Mutations in an antibody Fv directed at a bacterial RidA family protein

The target was a bacterial RidA family protein: MKIFFFALSIAVGCSTPARAQSVTHIQTQSAGIATGVWVGAKGTPAVYGNTLSQAENAFTKIQTLLKEQGLGMGDIVMMRVYMAADPAMDNKLDFAGMNTAYAKFFGTPEQPNKPARSTVQVAALVAAGALLEVEVQAARSSPSVPTQ

The starting Fv, numbered sequentially along each chain, was: VH: EVQLQESGPSLVKPSQTLSLTCSVTGDYNSDDFWSWIRKFPGNKLEYMGYIFFNDETDYHPSLKSRISITRDTSKNQYYLQLNSVTTEDTATYYCASMFDFVWGAGTTVTVSS VL: DIVLTQSPATLSVTPGDSVSLSCRASQSKEAPAHWYQQKSHESPRLLIKYTSIRASGIPSRFSGSGSGTDFTLSINSVETEDFGMYFCQQDYGNRTTFGGGTKLEIK

Folding the sequences together gives this model.
């Protein structure tokens, strides 16, 4: 399963996939804010992986997108984590698995910043087999960046 | 930073119920496994169980028939109840945050006649 | 469930020695290990989280490594304040398991 990002494309006669849409909104220059939702599932349902692997995929996708905008994971100011129960964990949340992935990107000596984070359990995510989606807001924190 | 403090009796008689309270203060994220852990004489640690912020609980299999972990969110308190204690339940009891890796100071409970 | 076996049970060393403490999981669940130090009459102190990440304020002589079922805590040039108990921890399926501990003592 791929991350759902909309592309700002003008291809007339191309329809966007119905209901499979995610939005990344990044204002560059000065006090831009990047926001979006990243699904952790990757590939087909048979290879989506567990909560840990889906969380790693989600955080990796976020990191890549932020890097394209000149931002890092330390620029994230708000994170919302939406988790479904993991069938491999007796239908309980695998919160420890999510935090194992999280710890690779946050609270390390190389990236010590931890954003404000809300974690919620949901009954299911839109894509069957998806166990985790992550929403972030990131802001440029350079002191020399012009403001509005 | 999160701070945890255990409170309760230091002496309990066999066959009675051990009841302990964990008081949580400071800056913390409530989406955690609020846990009870005990250390036996001889320095062995046993994870007793947790309560999660959605009230999900899980307990060590050897304790499942006689343990209960509950909470009162209005007081930021977490409770351990261990029924039908024996002298083998003599231990130092800790509450802990598994996300922040912070432990309370511990409270020593002796089970003796 | 996972059983964590720490070895050796006791390790006697002279200050200045470098040592490695072992923690072996009975099966691999792709779960990391965490390491604590506990001195007499104190609560456990986190040294290493998620296998290799030093906790805030922990001296660089402490390091962690491992994967699968085998995890190691290394102490370069042991100092006198390092003597005490060392525990490993692993979390899987929201269940936590501790190793039996290694006592580090002065030779």
């Amino acid at each position: 399963m791929k991350i759902f990002f909309f592309a700002l494309s003008i291809a007339v006669g191309c329809s966007t996939p119905a209901r499979a849409q995610s939005v990344t909104h990044i204002q560059t220059q000065s006090a831009g804010i990047a926001t979006g939702v990243w699904v952790g599932a990757k590939g087909t349902p048979a290879v989506y992986g567990n909560t840990l692997s889906q969380a790693e995929n989600a955080f990796t996708k976020i990191q890549t997108l932020l890097k394209e905008q000149g931002l890092g994971m330390g620029d994230i100011v708000m994170m919302r984590v939406y988790m479904a129960a993991d069938p491999a964990m007796d239908n309980k949340l695998d919160f420890a698995g999510m935090n194992t992935a999280y710890a690779k990107f946050f609270g390390t000596p190389e990236q010590p910043n931890k954003p404000a984070r809300s974690t919620v359990q949901v009954a299911a995510l839109v894509a069957a087999g998806a166990l985790l989606e992550v929403e972030v807001q990131a802001a440029r924190s350079s002191p020399s960046v012009p403001t509005q | 930073e999160v701070q945890l403090q255990e409170s309760g009796p230091s002496l309990v008689k066999p066959s009675q119920t051990l009841s302990l309270t964990c008081s949580v203060t400071g800056d913390y994220n409530s989406d955690d496994f609020w846990s009870w852990i005990r250390k036996f004489p001889g320095n062995k640690l046993e994870y007793m169980g947790y309560i999660f912020f959605n009230d999900e609980t899980d307990y060590h299999p050897s304790l499942k028939s006689r343990i209960s972990i509950t909470r009162d969110t209005s007081k930021n308190q977490y409770y351990l109840q261990l029924n039908s204690v024996t002298t083998e339940d003599t231990a130092t009891y800790y509450c802990a945050s598994m996300f922040d890796f912070v432990w309370g100071a511990g409270t020593t409970v002796t089970v003796s006649s | 469930d996972i059983v964590l076996t720490q070895s050796p049970a006791t390790l006697s060393v002279t200050p200045g020695d470098s040592v490695s403490l072992s923690c072996r999981a009975s099966q691999s669940k792709e779960a990391p290990a965490h390491w604590y130090q506990q001195k007499s009459h104190e609560s456990p102190r986190l040294l290493i989280k998620y296998t290799s990440i030093r906790a805030s304020g922990i001296p660089s002589r402490f390091s962690g490594s491992g994967s699968g079922t085998d995890f190691t805590l290394s102490i370069n040039s042991v100092e006198t304040e390092d003597f005490g108990m060392y525990f490993c921890q692993q979390d899987y399926g929201n269940r936590t398991t501790f190793g039996g501990g290694t006592k580090l003592e002065i030779k």

All structures and binding changes described here were computed by a structure prediction model, not measured.

1. The first candidate combined light Ile53→Trp and light Asn94→Glu. Ile53 had grazed target Ala103, Thr108 and Pro109, while Asn94 had hydrogen-bonded to the target backbone at Leu93 and Phe95. The pair was predicted to weaken binding. The model could not place the Fv reliably, but glutamate, lacking asparagine's amide donor, may have been a poor partner for that backbone.

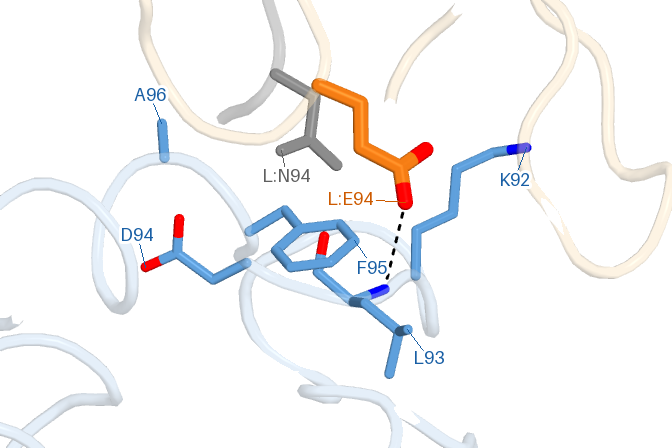
Light Asn94→Glu beside target Lys92 to Ala96, with the old side chain gray, the new one orange and target residues blue. Each close-up shows one of several predicted models, with close polar atoms joined by dashes; a bond that most other predictions lack is treated as absent in the text.

2. Heavy Phe33→Val was paired with light Gly93→Lys. Phe33 had rested on target Phe95, and Gly93 had only brushed target Met89. The predicted effect was positive, and this candidate became the parent sequence. Val33 kept the Phe95 contact, heavy Phe53 gained one with target Leu93, and Lys93 replaced light Tyr92 against Met89. Lysine's long aliphatic stem plausibly suited the methionine, though either mutation could have been responsible.

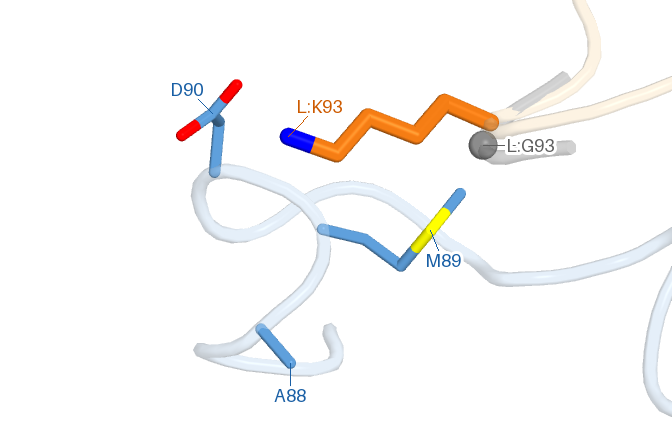
Light Gly93→Lys near target Ala88, Met89 and Asp90.

3. Heavy Asn29→Arg and heavy Val33→Tyr replaced residues that had, respectively, skimmed target Arg117 and lain against target Phe95. Predicted binding weakened. Arg29 hydrogen-bonded to the Arg117 backbone, bringing like charges together, while Tyr33 bonded to the Phe95 backbone and covered Phe95 and Ala96. Heavy Phe53 left target Leu93 and heavy Asp31 lost its packing on target Thr119, suggesting that the larger residues had displaced their neighbours.

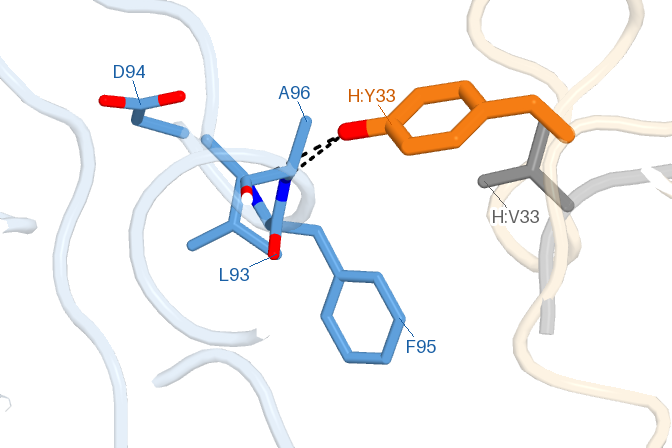
Heavy Val33→Tyr beside target Leu93 to Ala96.

4. Heavy Val33→Ile accompanied light Asn94→Gly. Val33 had contacted target Phe95, and Asn94 had bonded to the target backbone at Leu93, Phe95 and Ala96. The predicted effect was strongly negative. No reliable complex emerged, but removing the amide seemed a likelier cause than slightly enlarging the valine.

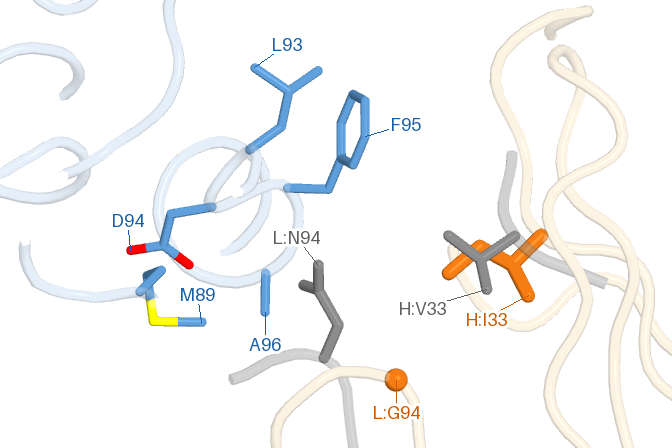
Light Asn94→Gly and heavy Val33→Ile near target Met89 and Leu93 to Ala96.

5. Heavy Asp32→Leu and heavy Phe99→Asp came next. Asp32 had hardly reached target Phe95, whereas Phe99 had leaned on target Phe95 and Asn99. This candidate was predicted to weaken binding. Asp99 hydrogen-bonded to target Asn99, and Leu32 settled on target Thr119. Heavy Asp31 lost both its hydrogen bond and its packing there, so Leu32 may have displaced a better partner.

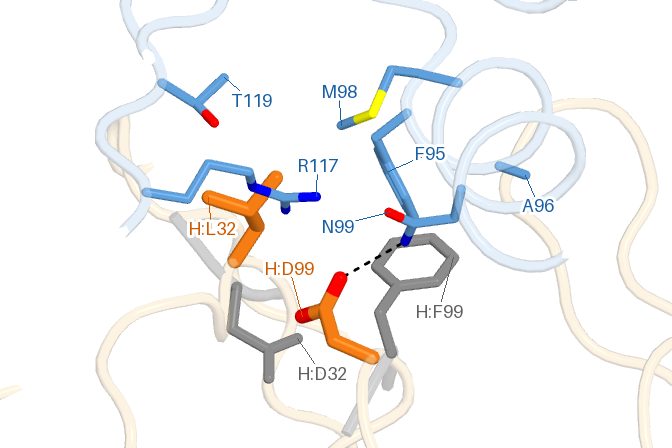
Heavy Phe99→Asp and Asp32→Leu near target Phe95, Asn99, Arg117 and Thr119.

6. Heavy Val33→Trp was combined with light Tyr50→Arg. Val33 had touched target Phe95, and Tyr50 had lain along the target helix at Asn99, Thr100 and Ala103. The predicted effect was negative. Trp33 covered Phe95 and Ala96, while Arg50 formed a salt bridge with target Glu56 and contacted Thr100 and Lys104. These gains may not have repaid another loss of heavy Asp31's hydrogen bond to target Thr119.

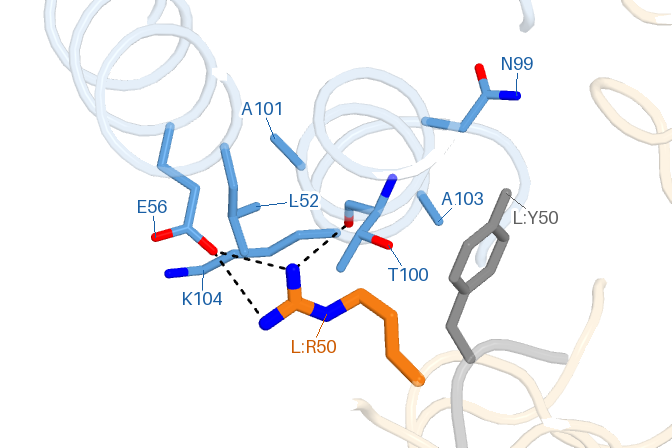
Light Tyr50→Arg near target Glu56, Thr100, Ala103 and Lys104.

7. Heavy Phe99→Leu and light Tyr50→Ala removed rings that had met target Phe95 and Asn99, and target Asn99, Thr100 and Ala103, respectively. Predicted binding was essentially unchanged, and the parent sequence was retained. Ala50 scarcely reached Thr100, but Leu99 nestled against target Phe95, Tyr102 and Arg117, and heavy Asp100 gained a salt bridge with target Lys114. Either the rings were dispensable or the new contacts compensated.

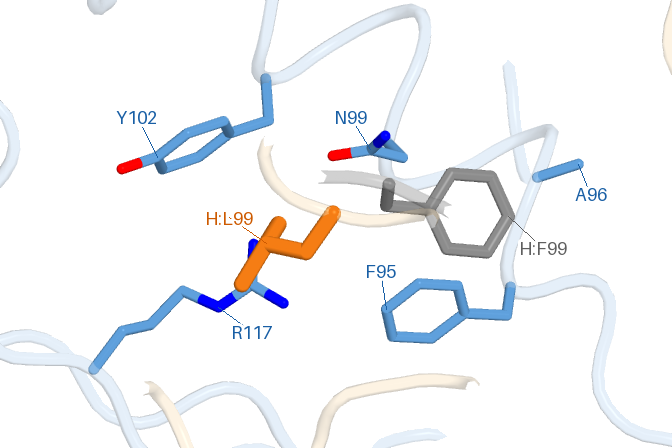
Heavy Phe99→Leu among target Phe95, Asn99, Tyr102 and Arg117.

8. Heavy Phe53→Leu was joined by light Lys93→Trp. Phe53 had spanned target Leu93, Val120 and Gln121, and Lys93 had rested on target Met89. The mutations were predicted to weaken binding. Trp93 covered target Ala88 and Met89, but Leu53 only grazed target Thr119, suggesting that leucine was too small to bridge the target's loop and strand.

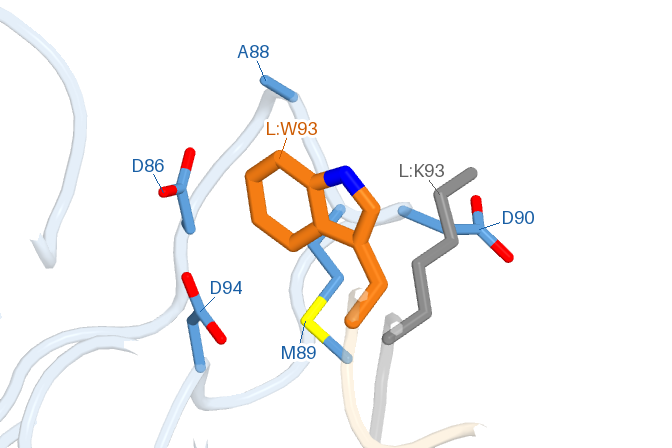
Light Lys93→Trp near target Ala88, Met89 and Asp90.

9. Heavy Phe52→Ile and heavy Glu56→Tyr altered CDR-H2, where Phe52 had covered target Leu93 and Phe95 and Glu56 had lain against target Lys92. The predicted effect was negative. Ile52 held no stable contact, and Tyr56 turned to pack and hydrogen-bond with target Gln121. Both residues had left the target loop, which probably outweighed that gain.

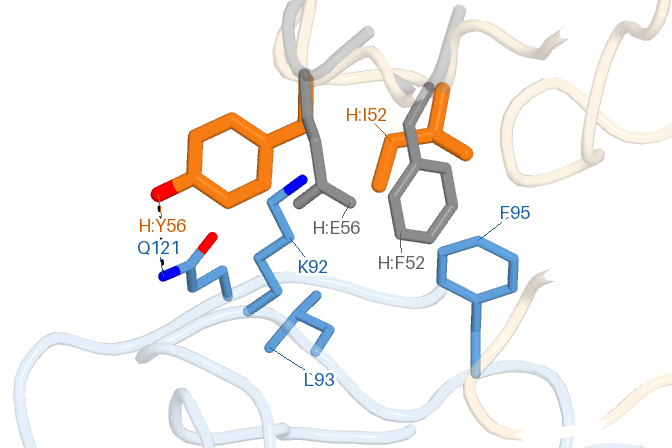
Heavy Glu56→Tyr and Phe52→Ile near target Lys92, Leu93, Phe95 and Gln121.

10. Heavy Asn29→His, Val33→Lys and Phe52→Tyr were made together. Asn29 had brushed target Arg117, Val33 had met target Phe95, and Phe52 had met both Leu93 and Phe95. Binding was predicted to weaken sharply. The Fv could not be positioned with confidence; a charge and a hydroxyl may have been unwelcome on this hydrophobic patch.

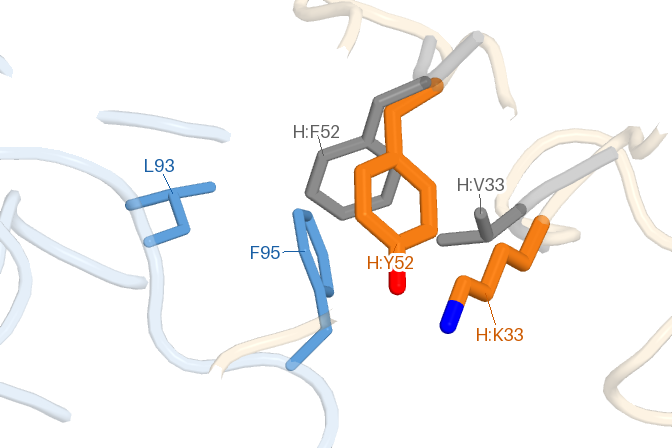
Heavy Phe52→Tyr and Val33→Lys beside target Leu93 and Phe95.

11. Heavy Asn29→Arg and Val33→Tyr returned with heavy Phe99→Asn. The old residues had, in order, skimmed target Arg117, touched Phe95, and contacted Phe95 and Asn99. The predicted effect was negative. Arg29 lay against Arg117, Tyr33 bonded to the Phe95 backbone, and heavy Asn99 hydrogen-bonded to target Asn99. The packing losses of candidate 3 recurred, implicating the shared pair.

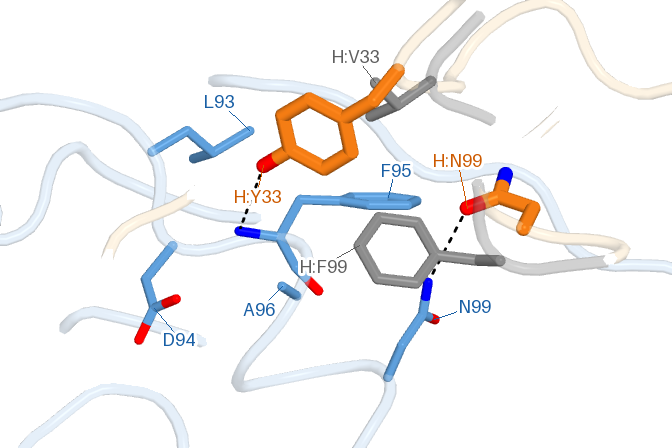
Heavy Phe99→Asn and Val33→Tyr near target Leu93, Phe95, Ala96 and Asn99.

12. Heavy Phe52→Leu was combined with light Pro32→Ile and light Asn94→Tyr. Phe52 had covered target Leu93 and Phe95, Pro32 had touched target Thr100, and Asn94 had bonded to the target backbone. Predicted binding weakened. Leu52 kept only Phe95, Ile32 stayed on Thr100, and Tyr94 made no lasting contact. The lost backbone bonds offered the simplest explanation.

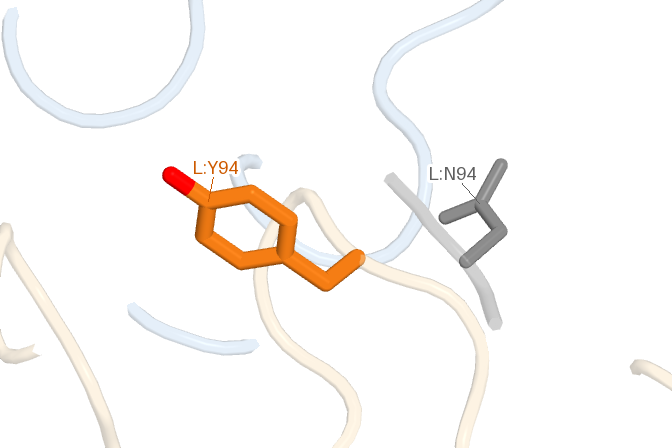
Light Asn94→Tyr, with the old binder superimposed on the new pose and no target residue near enough to draw.

13. Heavy Asn29→Arg and Val33→Tyr were next joined by heavy Phe52→Leu. Asn29 had grazed target Arg117, while Val33 and Phe52 had shared target Phe95, with Phe52 also on Leu93. This combination was predicted to strengthen binding greatly and became the parent sequence. Arg29 bonded to the Arg117 backbone, Tyr33 and Leu52 preserved the hydrophobic contacts, heavy Phe53 gained Phe95, and heavy Asp58 formed a salt bridge with target Lys92. Only Leu52 distinguished this candidate from candidate 3, so it was decisive in this background, perhaps by making room for Tyr33.

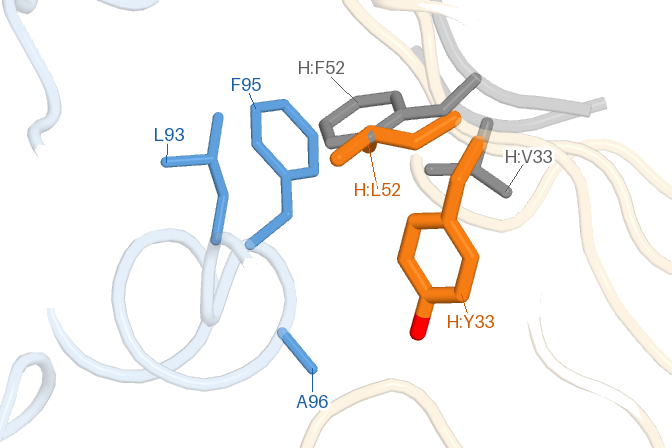
Heavy Phe52→Leu and Val33→Tyr beside target Leu93, Phe95 and Ala96.

14. Heavy Tyr33→His and Leu52→His replaced residues that had sat on target Phe95, with Leu52 also on Leu93. The predicted effect was strongly negative. His52 kept only Phe95, His33 hardly reached it, and heavy Phe53 withdrew from target Leu93 and Thr119. The polar imidazoles were probably poor substitutes on this nonpolar surface.

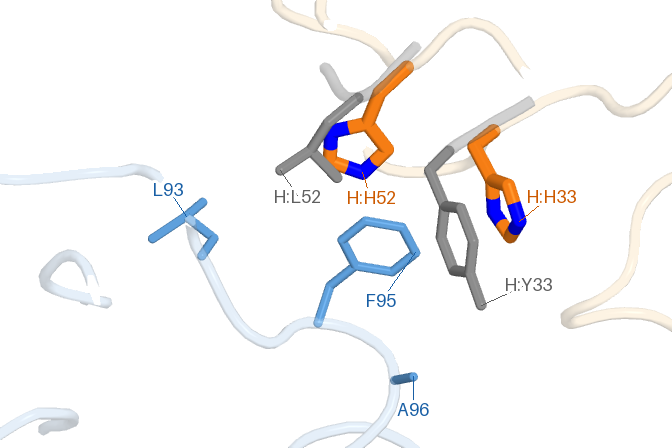
Heavy Leu52→His and Tyr33→His beside target Leu93, Phe95 and Ala96.

15. Heavy Arg29→Leu was paired with light Asn94→Tyr. Arg29 had bonded to the target Arg117 backbone; Asn94 had touched target Met89 and bonded to the backbone of Leu93, Phe95 and Ala96. Binding was predicted to weaken substantially. Leu29 found no stable partner, and Tyr94 merely lay against target Met89 and Lys92. Packing apparently could not replace the backbone hydrogen bonds.

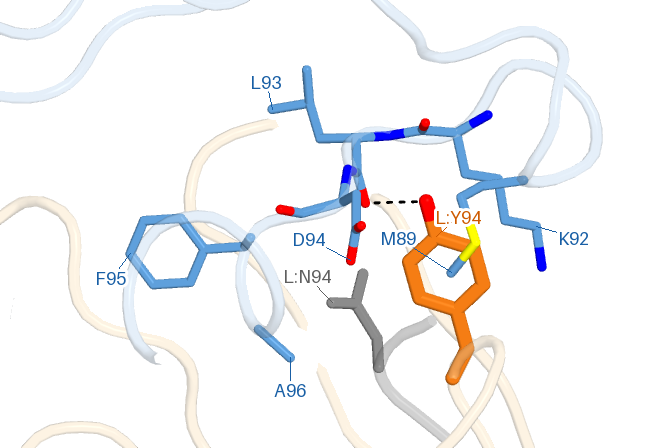
Light Asn94→Tyr near target Met89 and Lys92 to Ala96.

16. Heavy Phe99→Asn accompanied heavy Phe101→Leu. Phe99 had contacted target Asn99, Tyr102 and Arg117, whereas Phe101 had made no consistent contact. The predicted effect was positive, and both mutations were kept. Heavy Asn99 hydrogen-bonded to target Asn99, and Leu101 remained clear of the target. Pairing the amides may have helped, but that bond had not rescued candidate 11, and an indirect contribution from Leu101 could not be excluded.

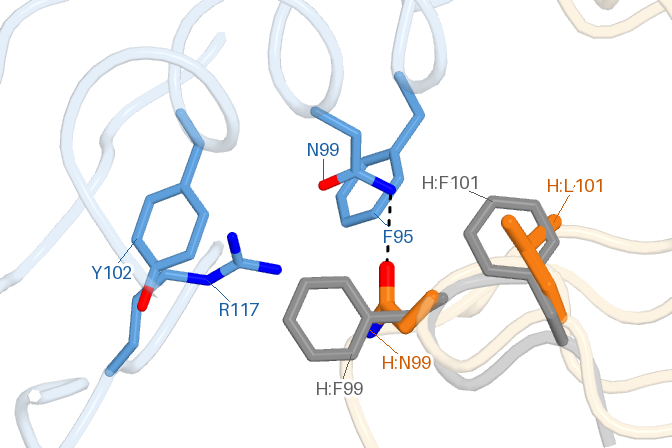
Heavy Phe99→Asn and Phe101→Leu with target Phe95, Asn99, Tyr102 and Arg117.

Candidate 16 was the best overall, with a confidently modelled interface and much stronger predicted binding than the starting Fv. It carried heavy Arg29, Tyr33, Leu52, Asn99 and Leu101, and light Lys93: VH: EVQLQESGPSLVKPSQTLSLTCSVTGDYRSDDYWSWIRKFPGNKLEYMGYILFNDETDYHPSLKSRISITRDTSKNQYYLQLNSVTTEDTATYYCASMNDLVWGAGTTVTVSS VL: DIVLTQSPATLSVTPGDSVSLSCRASQSKEAPAHWYQQKSHESPRLLIKYTSIRASGIPSRFSGSGSGTDFTLSINSVETEDFGMYFCQQDYKNRTTFGGGTKLEIK

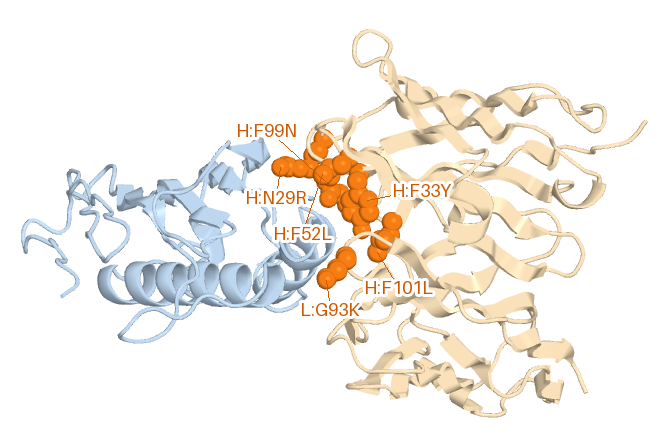
The final complex, with the target pale blue, the binder pale orange and side chains that differ from the start as orange spheres.

The predictions favored a binder that covered target Leu93 and Phe95 with hydrophobic side chains of complementary size: heavy Tyr33, Leu52 and Phe53. Polar anchors surrounded this core. Light Asn94 offered an amide to the target loop's backbone, heavy Asp31 engaged target Arg117 and Thr119, and heavy Asp58 paired with target Lys92. Heavy Arg29 was accommodated beside target Arg117 despite their like charges. Light Lys93 lay on target Met89, while the target helix around Asn99 accepted either nonpolar packing or a hydrogen-bonding amide from heavy position 99.

The predictions disfavored histidine or lysine over the hydrophobic patch, added bulk at heavy position 33 while Phe52 remained, disruption of heavy Asp31's contacts, and every replacement tried for light Asn94. Because mutations always came in groups, most of these preferences remained inferences.